# Reading an antibody interface on elongation factor 1-beta

One glutamate on a loop of this target is surrounded by antibody side chains: in the starting model, arginine, lysine, tyrosine and leucine all meet it. The target is an archaeal elongation factor 1-beta, and the binder is an antibody Fv.

Target sequence: MSEVIISFRIMPESTDTDMEKLRERAETIISKAGEIGKVEIQPVAFGLKAIIIHAVMDESKGSPDNVEEELNQLEEVNRAEIIDVRRTVDI

Starting design: VH: QVQLVQSGAEVKKPGSSVKVSCKVSGGSFSRSYINWVRQAPGQGLEWMGRIAVGSGNTNYAQKFQGRVTITADESTSTAYMELSSLRSEDTAVYYCARKPNGSLEEIWGQGTMVTVSS VL: DIQMTQSPSSLSASVGDRVTITCQASQDVGHNLNWYQHKPGKAPNLLISDADYLNTGVPSRFSGSGSGTHFTFTISSLQPEDIATYYCQHLNRNKIRTFGQGTKLEIK

In silico complex, binder last:
């Protein structure tokens, strides 16, 4: 059974967002469905930053689409989206 | 200690507007959300809208879109909710609630009774 | 929009009883479900966040559980001061809060 690496990009609502607390809440949500690999903070524009979380997931732990939706329901999140999906065989 | 103090009770005529204030003391105003919730007599809680104080971004319940305006004045640490074109069914207690950014905790104001009578 | 349906609409129980209230969401909301207590003449009070996080200062007799579409709120041993209406609440991706219709709790 191959595992997949899912990359989530989380865009905060504003530059006033507490990025450390947002990161922690996002990691908590993703950890229920997979294992956190790498976490990055990337500048986007005008002082706005995004959180990139790479996670290893399999079918038995939950749906990536459900994780994406739960991330989007966070009050401080403008948009969360899956930006990459790779099978571990492809790496 | 964070405290939210709302303006006093108001009696209004149909067709007019009301503006309720919510002053926040004892905590950061800028890095927070202010929500407005009402309860009409015999009814449940009804969310009206919110403002992200720092950015000024607002979200409104569809039912109130076009009639409600939520604002914030950072210099006075005060949020406002204005409801226009008042009707008798707008008679309710109006509450503000503050949630700091990134927090799961929330503090509420004491409520403001608005009575709309013909 | 997501709809939140509470059961029961009202109940009476004795001091010391275990009280259970449920909330059903019309679609999967993950863990994004809160519980509020609203006593007559007081402001609403957020008791439980994210299905099971007990907020600061909330007595330990209150608890929550569930995920997805079915959620449970429990008072392990009912006290007289717990007379209130209880609401579940969800925040959707468009930042719209939705309250359930409420459950009125009375002491026998």
């Amino acid at each position: 059974m191959s595992e997949v690496i899912i990359s989530f990009r989380i865009m905060p609502e504003s530059t006033d967002t507490d990025m450390e607390k947002l990161r922690e809440r996002a990691e908590t949500i993703i950890s229920k469905a997979g294992e956190i690999g790498k976490v990055e903070i990337q500048p986007v524009a005008f002082g706005l930053k995004a959180i990139i979380i790479h996670a290893v997931m399999d079918e038995s732990k939950g749906s990536p689409d459900n994780v994406e939706e739960e991330l989007n329901q966070l009050e401080e999140v403008n948009r969360a989206e899956i930006i990459d999906v790779r099978r571990t065989v492809d790496i | 200690q964070v405290q939210l103090v709302q303006s006093g009770a108001e009696v209004k005529k149909p067709g007019s507007s009301v503006k309720v204030s919510c002053k926040v003391s004892g905590g950061s105003f800028s890095r927070s959300y202010i929500n407005w919730v009402r309860q009409a007599p015999g009814q449940g809680l009804e969310w009206m809208g919110r403002i992200a104080v720092g950015s000024g971004n607002t979200n409104y319940a569809q039912k109130f879109q076009g009639r409600v305006t939520i604002t914030a004045d950072e210099s006075t640490s005060t949020a406002y909710m204005e409801l226009s074109s008042l009707r008798s069914e707008d008679t309710a207690v109006y509450y503000c609630a503050r949630k700091p950014n990134g927090s799961l905790e929330e503090i509420w104001g004491q409520g403001t009774m608005v009575t709309v009578s013909s | 929009d997501i709809q939140m349906t509470q059961s029961p609409s009202s109940l009476s129980a004795s001091v010391g009883d275990r009280v259970t209230i449920t909330c059903q969401a019309s679609q999967d909301v993950g863990h994004n479900l809160n519980w509020y207590q609203h006593k007559p003449g007081k402001a609403p009070n957020l008791l439980i966040s994210d299905a099971d996080y007990l907020n600061t200062g909330v007595p330990s007799r209150f608890s929550g559980s569930g995920s997805g579409t079915h959620f449970t709120f429990t008072i392990s041993s009912l006290q007289p001061e717990d007379i209130a209406t209880y609401y579940c609440q969800h925040l959707n991706r468009n930042k719209i809060r939705t309250f359930g219709q409420g459950t009125k709790l009375e002491i026998k």

That glutamate is the target's Glu75. Numbering runs sequentially along each chain rather than following an antibody scheme. Binder residues are marked heavy-chain or light-chain, and each round is compared with the baseline, the best design so far. Every structure and outcome here is a computational estimate, and none has been measured.

## Round 1: Heavy-chain S30R

Problem: What does arginine do in place of this CDR-H1 serine?

Solution: S30R is predicted to bind more tightly. The serine has no steady contact, whereas arginine lies against the target's Asp16 and forms a salt bridge. That charge pairing probably outweighs the loss of light-chain His90's hydrogen bond to target Gln73. S30R joins the baseline.

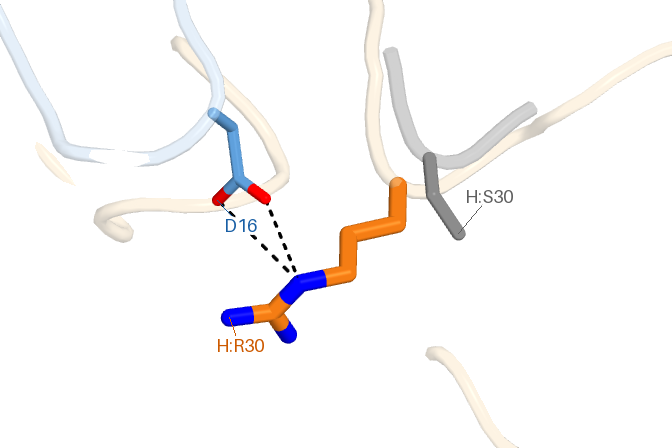
Heavy-chain S30R beside target Asp16, with the old side chain gray, the new one orange and target residues blue. In every panel, a dashed line is a polar contact in that particular model; some don't hold up in repeat predictions, and the text doesn't count them.

## Round 2: Heavy-chain L104R

Problem: Does this CDR-H3 position prefer a charge to leucine?

Solution: L104R ranks about level with the baseline. Leucine only grazes the target's Arg25. Arginine rests against it but brings two positive charges together, so contact and repulsion may cancel. Leucine stays.

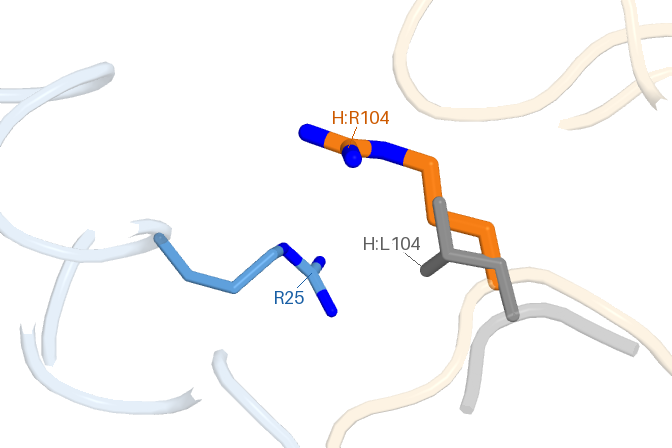
Heavy-chain L104R with target Arg25.

## Round 3: Light-chain D50W

Problem: How does tryptophan compare with aspartate in CDR-L2?

Solution: D50W is computed to be strongly unfavorable and is dropped. Tryptophan touches the target's Ile29, Glu70 and Leu74, but gives up aspartate's salt bridge to Arg25. Heavy-chain Asn101 also loses its hydrogen bond to the target's Asp16 backbone. Extra packing apparently cannot repay these losses.

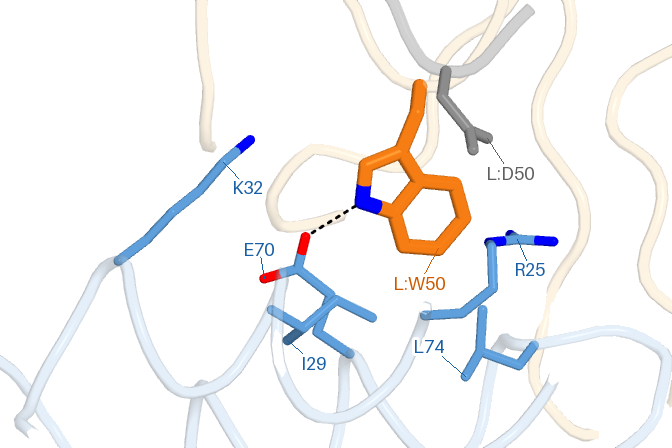
Light-chain D50W with target Arg25, Ile29, Glu70 and Leu74.

## Round 4: Heavy-chain Y33N

Problem: What happens when this CDR-H1 tyrosine becomes a smaller polar residue?

Solution: Y33N is expected to hurt. Tyrosine hydrogen-bonds to the target's Glu13 and lies against Glu75 and Glu76, while asparagine reaches only Glu75. Other contacts rearrange, including a new salt bridge from heavy-chain Arg31 to target Asp18, but they seem not to make up for the ring. Tyrosine is kept.

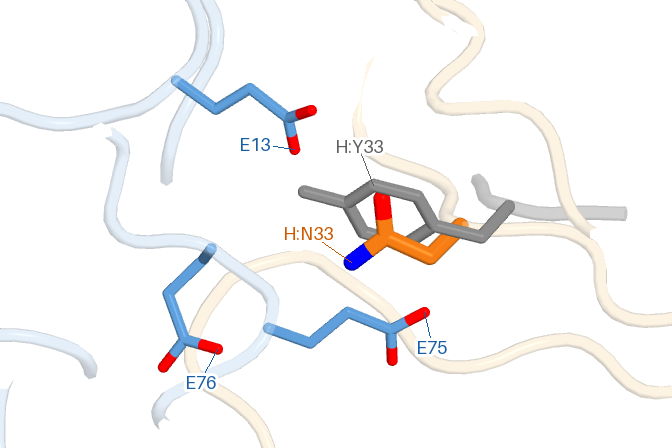
Heavy-chain Y33N with target Glu13, Glu75 and Glu76.

## Round 5: Heavy-chain L104F

Problem: Would an aromatic ring suit this CDR-H3 position?

Solution: L104F ranks lower, so leucine remains. Phenylalanine makes fuller contact with the target's Arg25, and rings often pair well with arginine. The contacts do not explain this result.

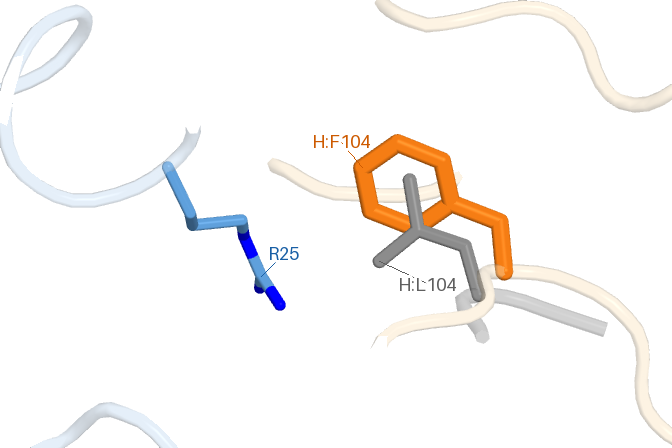
Heavy-chain L104F with target Arg25.

## Round 6: Heavy-chain G102L

Problem: What does a hydrophobic side chain do at this CDR-H3 glycine?

Solution: The model predicts weaker binding for G102L. Leucine keeps glycine's backbone hydrogen bond to the target's Glu76 and adds contact with Asp18, Lys21, Leu22 and Glu76. However, neighboring heavy-chain Asn101 loses its bond to the target's Asp16 backbone, suggesting that the side chain disturbs the loop's fit. Glycine stays.

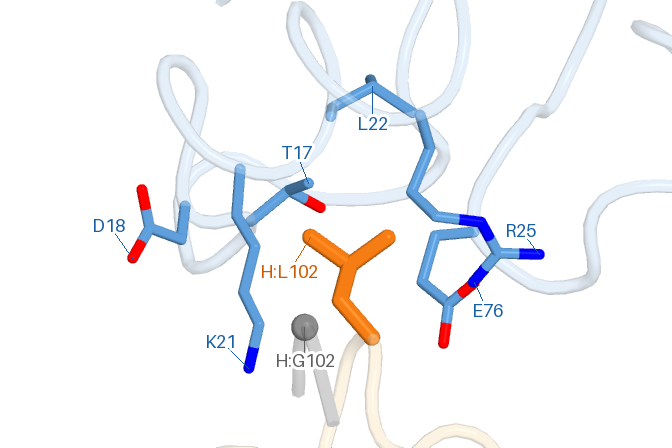
Heavy-chain G102L with target Asp18, Lys21, Leu22 and Glu76.

## Round 7: Heavy-chain N101R

Problem: How does arginine fare at this CDR-H3 asparagine?

Solution: N101R ranks far lower and is set aside. Asparagine hydrogen-bonds to the target's Asp16 backbone, but the arginine variant cannot be placed reliably on the target. Its contacts are therefore unknown, and acidic neighbors alone are evidently no guarantee that arginine will suit.

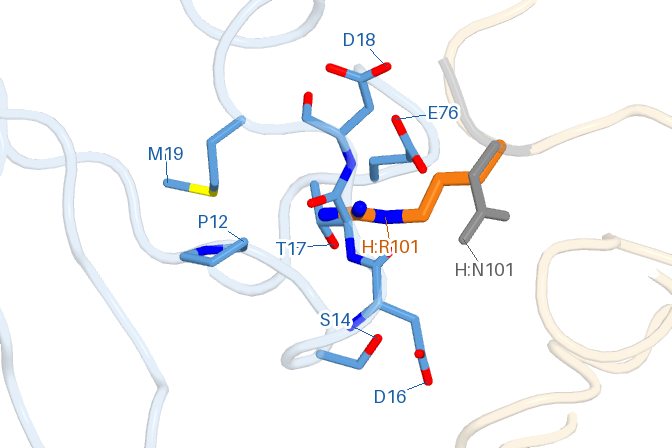
Heavy-chain N101R, overlaid on the baseline pose, with target Asp16, Thr17, Asp18 and Glu76.

## Round 8: Heavy-chain N101Y

Problem: And what about tyrosine at the same position?

Solution: N101Y leaves predicted binding essentially unchanged. The ring trades asparagine's backbone hydrogen bond for packing against the target's Asp16, apparently an even exchange. Bulk alone therefore seems unlikely to explain arginine's result. The baseline keeps asparagine.

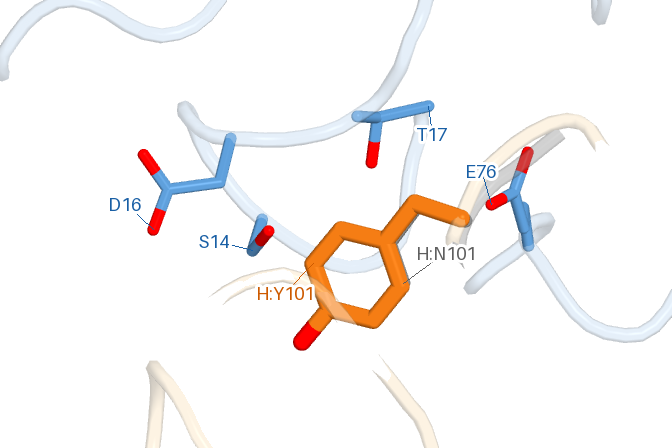
Heavy-chain N101Y with target Ser14, Asp16, Thr17 and Glu76.

## Round 9: Heavy-chain G54R

Problem: What follows from replacing a CDR-H2 glycine with arginine?

Solution: G54R is expected to hurt badly. Glycine just brushes the target's Asp16, and with arginine the model finds no trustworthy arrangement of the complex. The loop may need glycine's small size or backbone freedom, though no contacts are available to show this. Glycine remains.

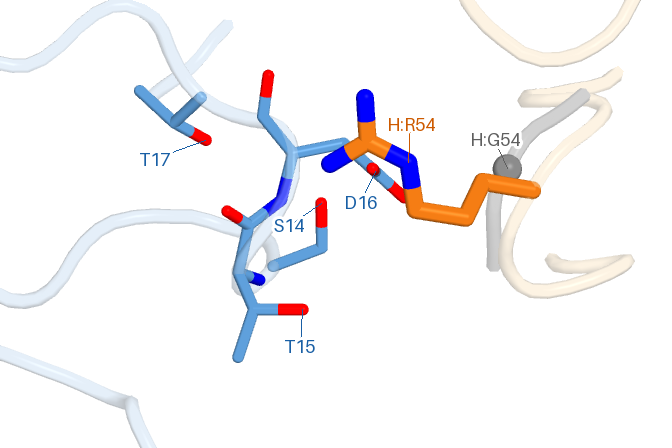
Heavy-chain G54R, overlaid on the baseline pose, with target Ser14, Thr15, Asp16 and Thr17.

## Round 10: Heavy-chain G102S

Problem: How does a small polar side chain compare with glycine in CDR-H3?

Solution: G102S is predicted to bind much more weakly and is discarded. Serine touches the target's Asp18, but the backbone hydrogen bond to Glu76 disappears. Since serine fares worse than the larger leucine, backbone geometry probably matters more here than size alone.

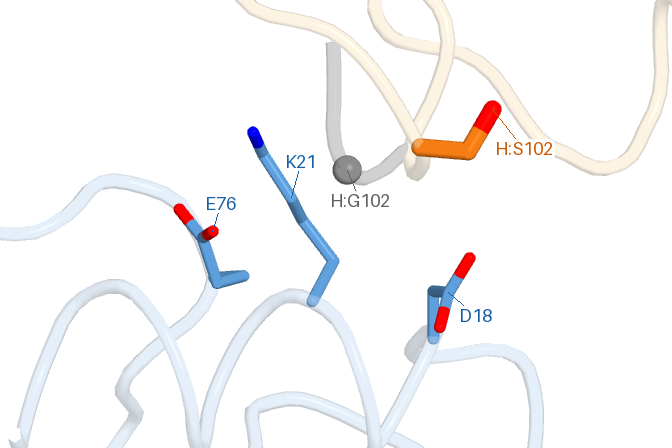
Heavy-chain G102S with target Asp18, Lys21 and Glu76.

## Round 11: Light-chain G30R

Problem: What does arginine change at this CDR-L1 glycine?

Solution: G30R is computed to be unfavorable. Where glycine hardly reaches the target's Glu70, arginine lies along Glu69 and Glu70 and hydrogen-bonds to Asn66. Next door, light-chain His31 loses its backbone bond to target Glu70 and its contact with Lys32, which may cost more than arginine adds. Glycine is retained.

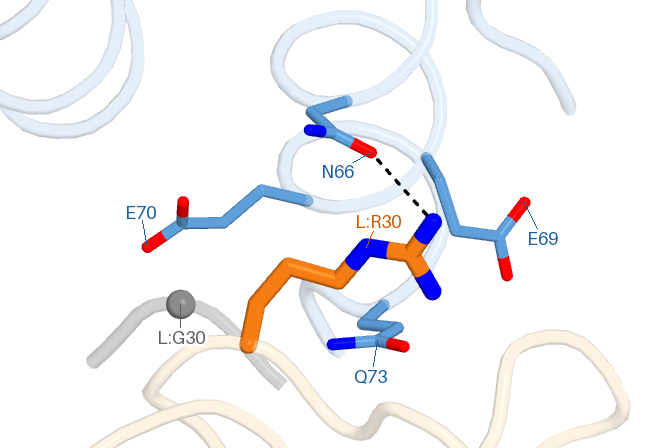
Light-chain G30R with target Asn66, Glu69, Glu70 and Gln73.

## Round 12: Heavy-chain Y33W

Problem: How does a larger ring compare with tyrosine in CDR-H1?

Solution: Y33W ranks far below the baseline and is not kept. Tyrosine fits against the target's Glu13, Glu75 and Glu76, whereas the tryptophan variant yields no dependable binding geometry. Together with Y33N, this suggests that tyrosine's shape and hydroxyl are closely matched to the site.

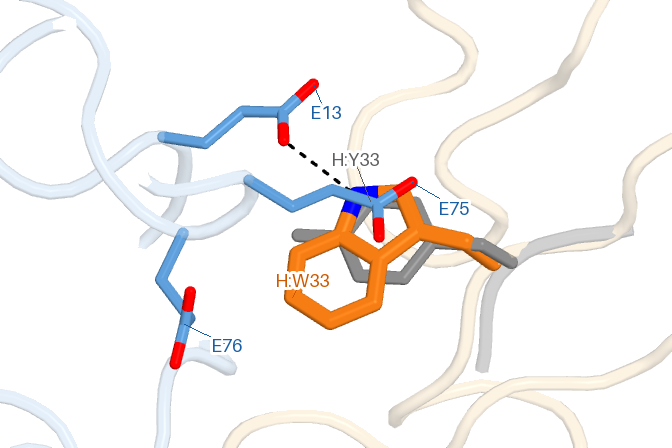
Heavy-chain Y33W with target Glu13, Glu75 and Glu76.

## Round 13: Heavy-chain N101D

Problem: What happens when this CDR-H3 amide becomes an acid?

Solution: N101D is expected to help. The hydrogen bond moves from the target's Asp16 backbone to that of Asp18, and aspartate also rests against Thr17. Elsewhere, heavy-chain Ala52 gains contact with target Glu13, and heavy-chain Lys99 forms a salt bridge to target Glu76. Carboxylates are good acceptors for backbone NH groups, which may outweigh the like charge of nearby Glu76. N101D is carried forward.

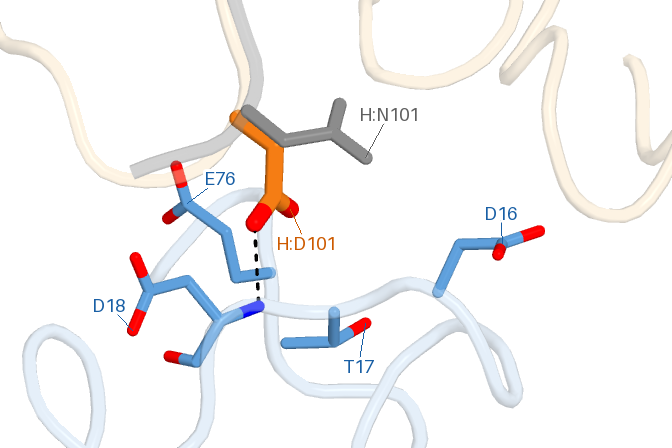
Heavy-chain N101D with target Asp16, Thr17, Asp18 and Glu76.

## Round 14: Light-chain N32R

Problem: Does this CDR-L1 position prefer arginine or asparagine?

Solution: N32R is computed to be roughly neutral. Arginine exchanges a hydrogen bond to the target's Gln73 backbone for wider packing and a salt bridge to Glu70. It also approaches the positive Arg25 and Lys32, and light-chain His31 loses a hydrogen bond to target Glu70. Gains and costs seem to balance, and asparagine stays.

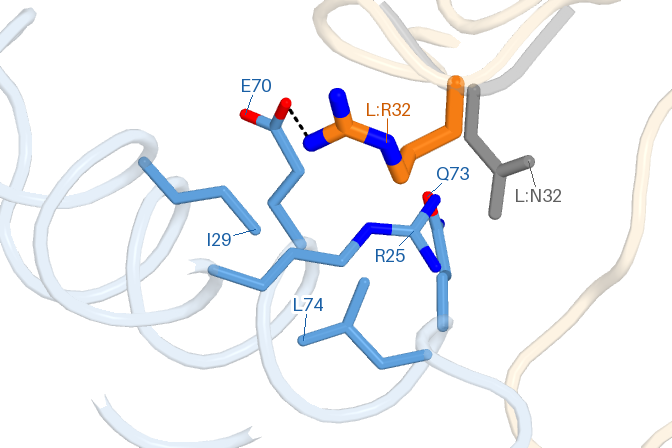
Light-chain N32R with target Arg25, Ile29, Glu70 and Gln73.

## Round 15: Heavy-chain G102R

Problem: What does a long, charged side chain do at this CDR-H3 glycine?

Solution: Predicted binding is far weaker with G102R. Like serine, arginine touches the target's Asp18 and loses the backbone hydrogen bond to Glu76. Leucine preserves that bond and suffers less, which supports its importance. Glycine holds its place.

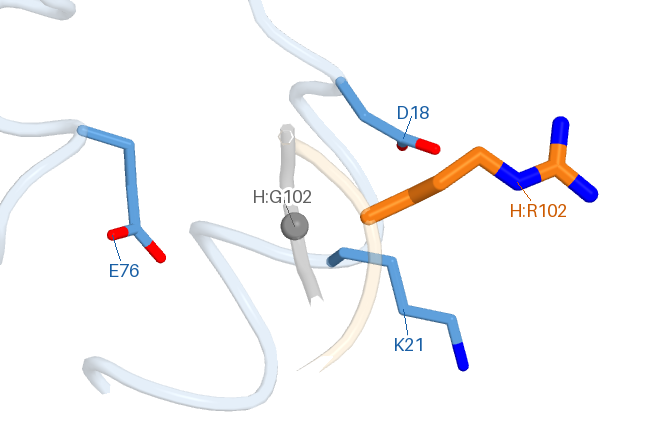
Heavy-chain G102R with target Asp18, Lys21 and Glu76.

## Round 16: Heavy-chain N35H

Problem: How does histidine compare with asparagine at the end of CDR-H1?

Solution: N35H ranks higher. Asparagine scarcely reaches the target's Glu75, while histidine hydrogen-bonds to it, probably because the ring carries a donor slightly farther out. Light-chain Asn32 also gains contact with target Gln73. N35H enters the baseline.

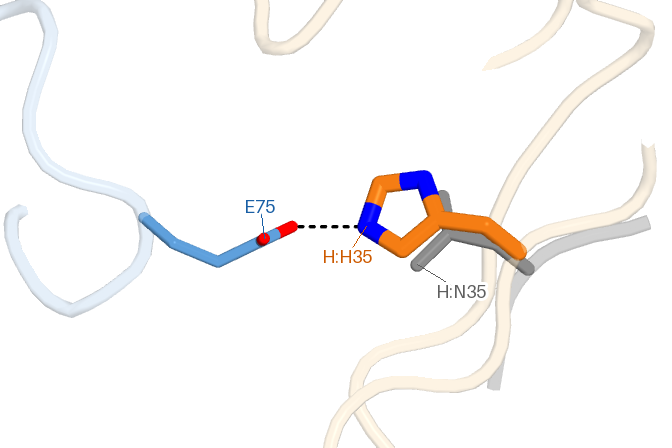
Heavy-chain N35H with target Glu75.

## Round 17: Heavy-chain R31N

Problem: What is the effect of removing this CDR-H1 charge?

Solution: R31N makes no clear difference to the ranking. In this baseline, arginine only skims the target's Asp16, and asparagine does the same, so there seems little to gain or lose. Arginine stays.

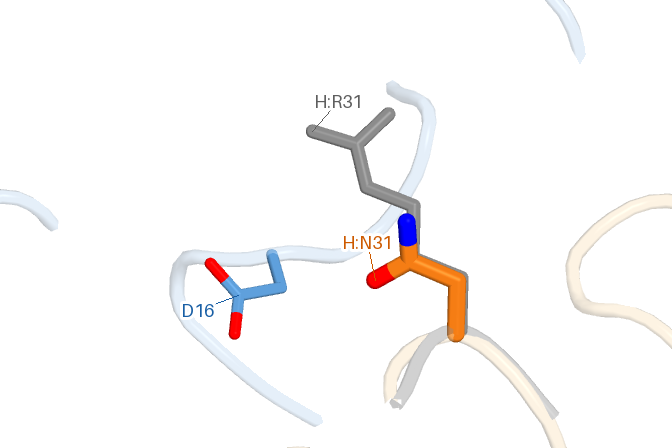
Heavy-chain R31N with target Asp16.

## What this target wants from a binder

The best design carries heavy-chain S30R, N101D and N35H. It ranks far higher than the start, and its interface is modelled with confidence.

Final design: VH: QVQLVQSGAEVKKPGSSVKVSCKVSGGSFRRSYIHWVRQAPGQGLEWMGRIAVGSGNTNYAQKFQGRVTITADESTSTAYMELSSLRSEDTAVYYCARKPDGSLEEIWGQGTMVTVSS VL: DIQMTQSPSSLSASVGDRVTITCQASQDVGHNLNWYQHKPGKAPNLLISDADYLNTGVPSRFSGSGSGTHFTFTISSLQPEDIATYYCQHLNRNKIRTFGQGTKLEIK

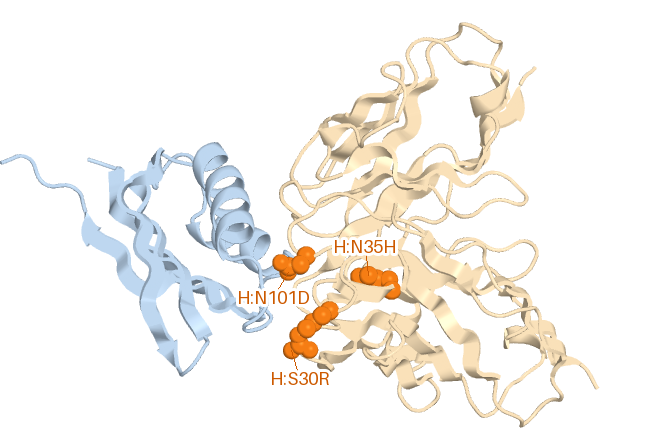
The final complex, with the target pale blue, the binder pale orange and side chains that differ from the start as orange spheres.

The predictions favor surrounding the target's Glu75 with complementary side chains: salt bridges from heavy-chain Arg50 and light-chain Arg97, a hydrogen bond from heavy-chain His35, and packing from heavy-chain Tyr33. Beside it, target Glu76 pairs with heavy-chain Lys99 and the backbone of heavy-chain Gly102.

On the target's loop from Glu13 to Asp18, they favor a long positive side chain at heavy-chain position 30 and a short acceptor, aspartate, at heavy-chain position 101. Along the target's helices, light-chain Asp50 supplies the acid for Arg25, light-chain His31 bonds to Glu70, and light-chain Arg93 pairs with Glu69.

The predictions disfavor resizing heavy-chain Tyr33, trading light-chain Asp50 for bulk, putting phenylalanine at heavy-chain position 104, or replacing the glycines at heavy-chain positions 54 and 102 and light-chain position 30. Although the site is acidic, arginine is expected to help only where it reaches a partner without disturbing the loop around it or meeting another positive charge.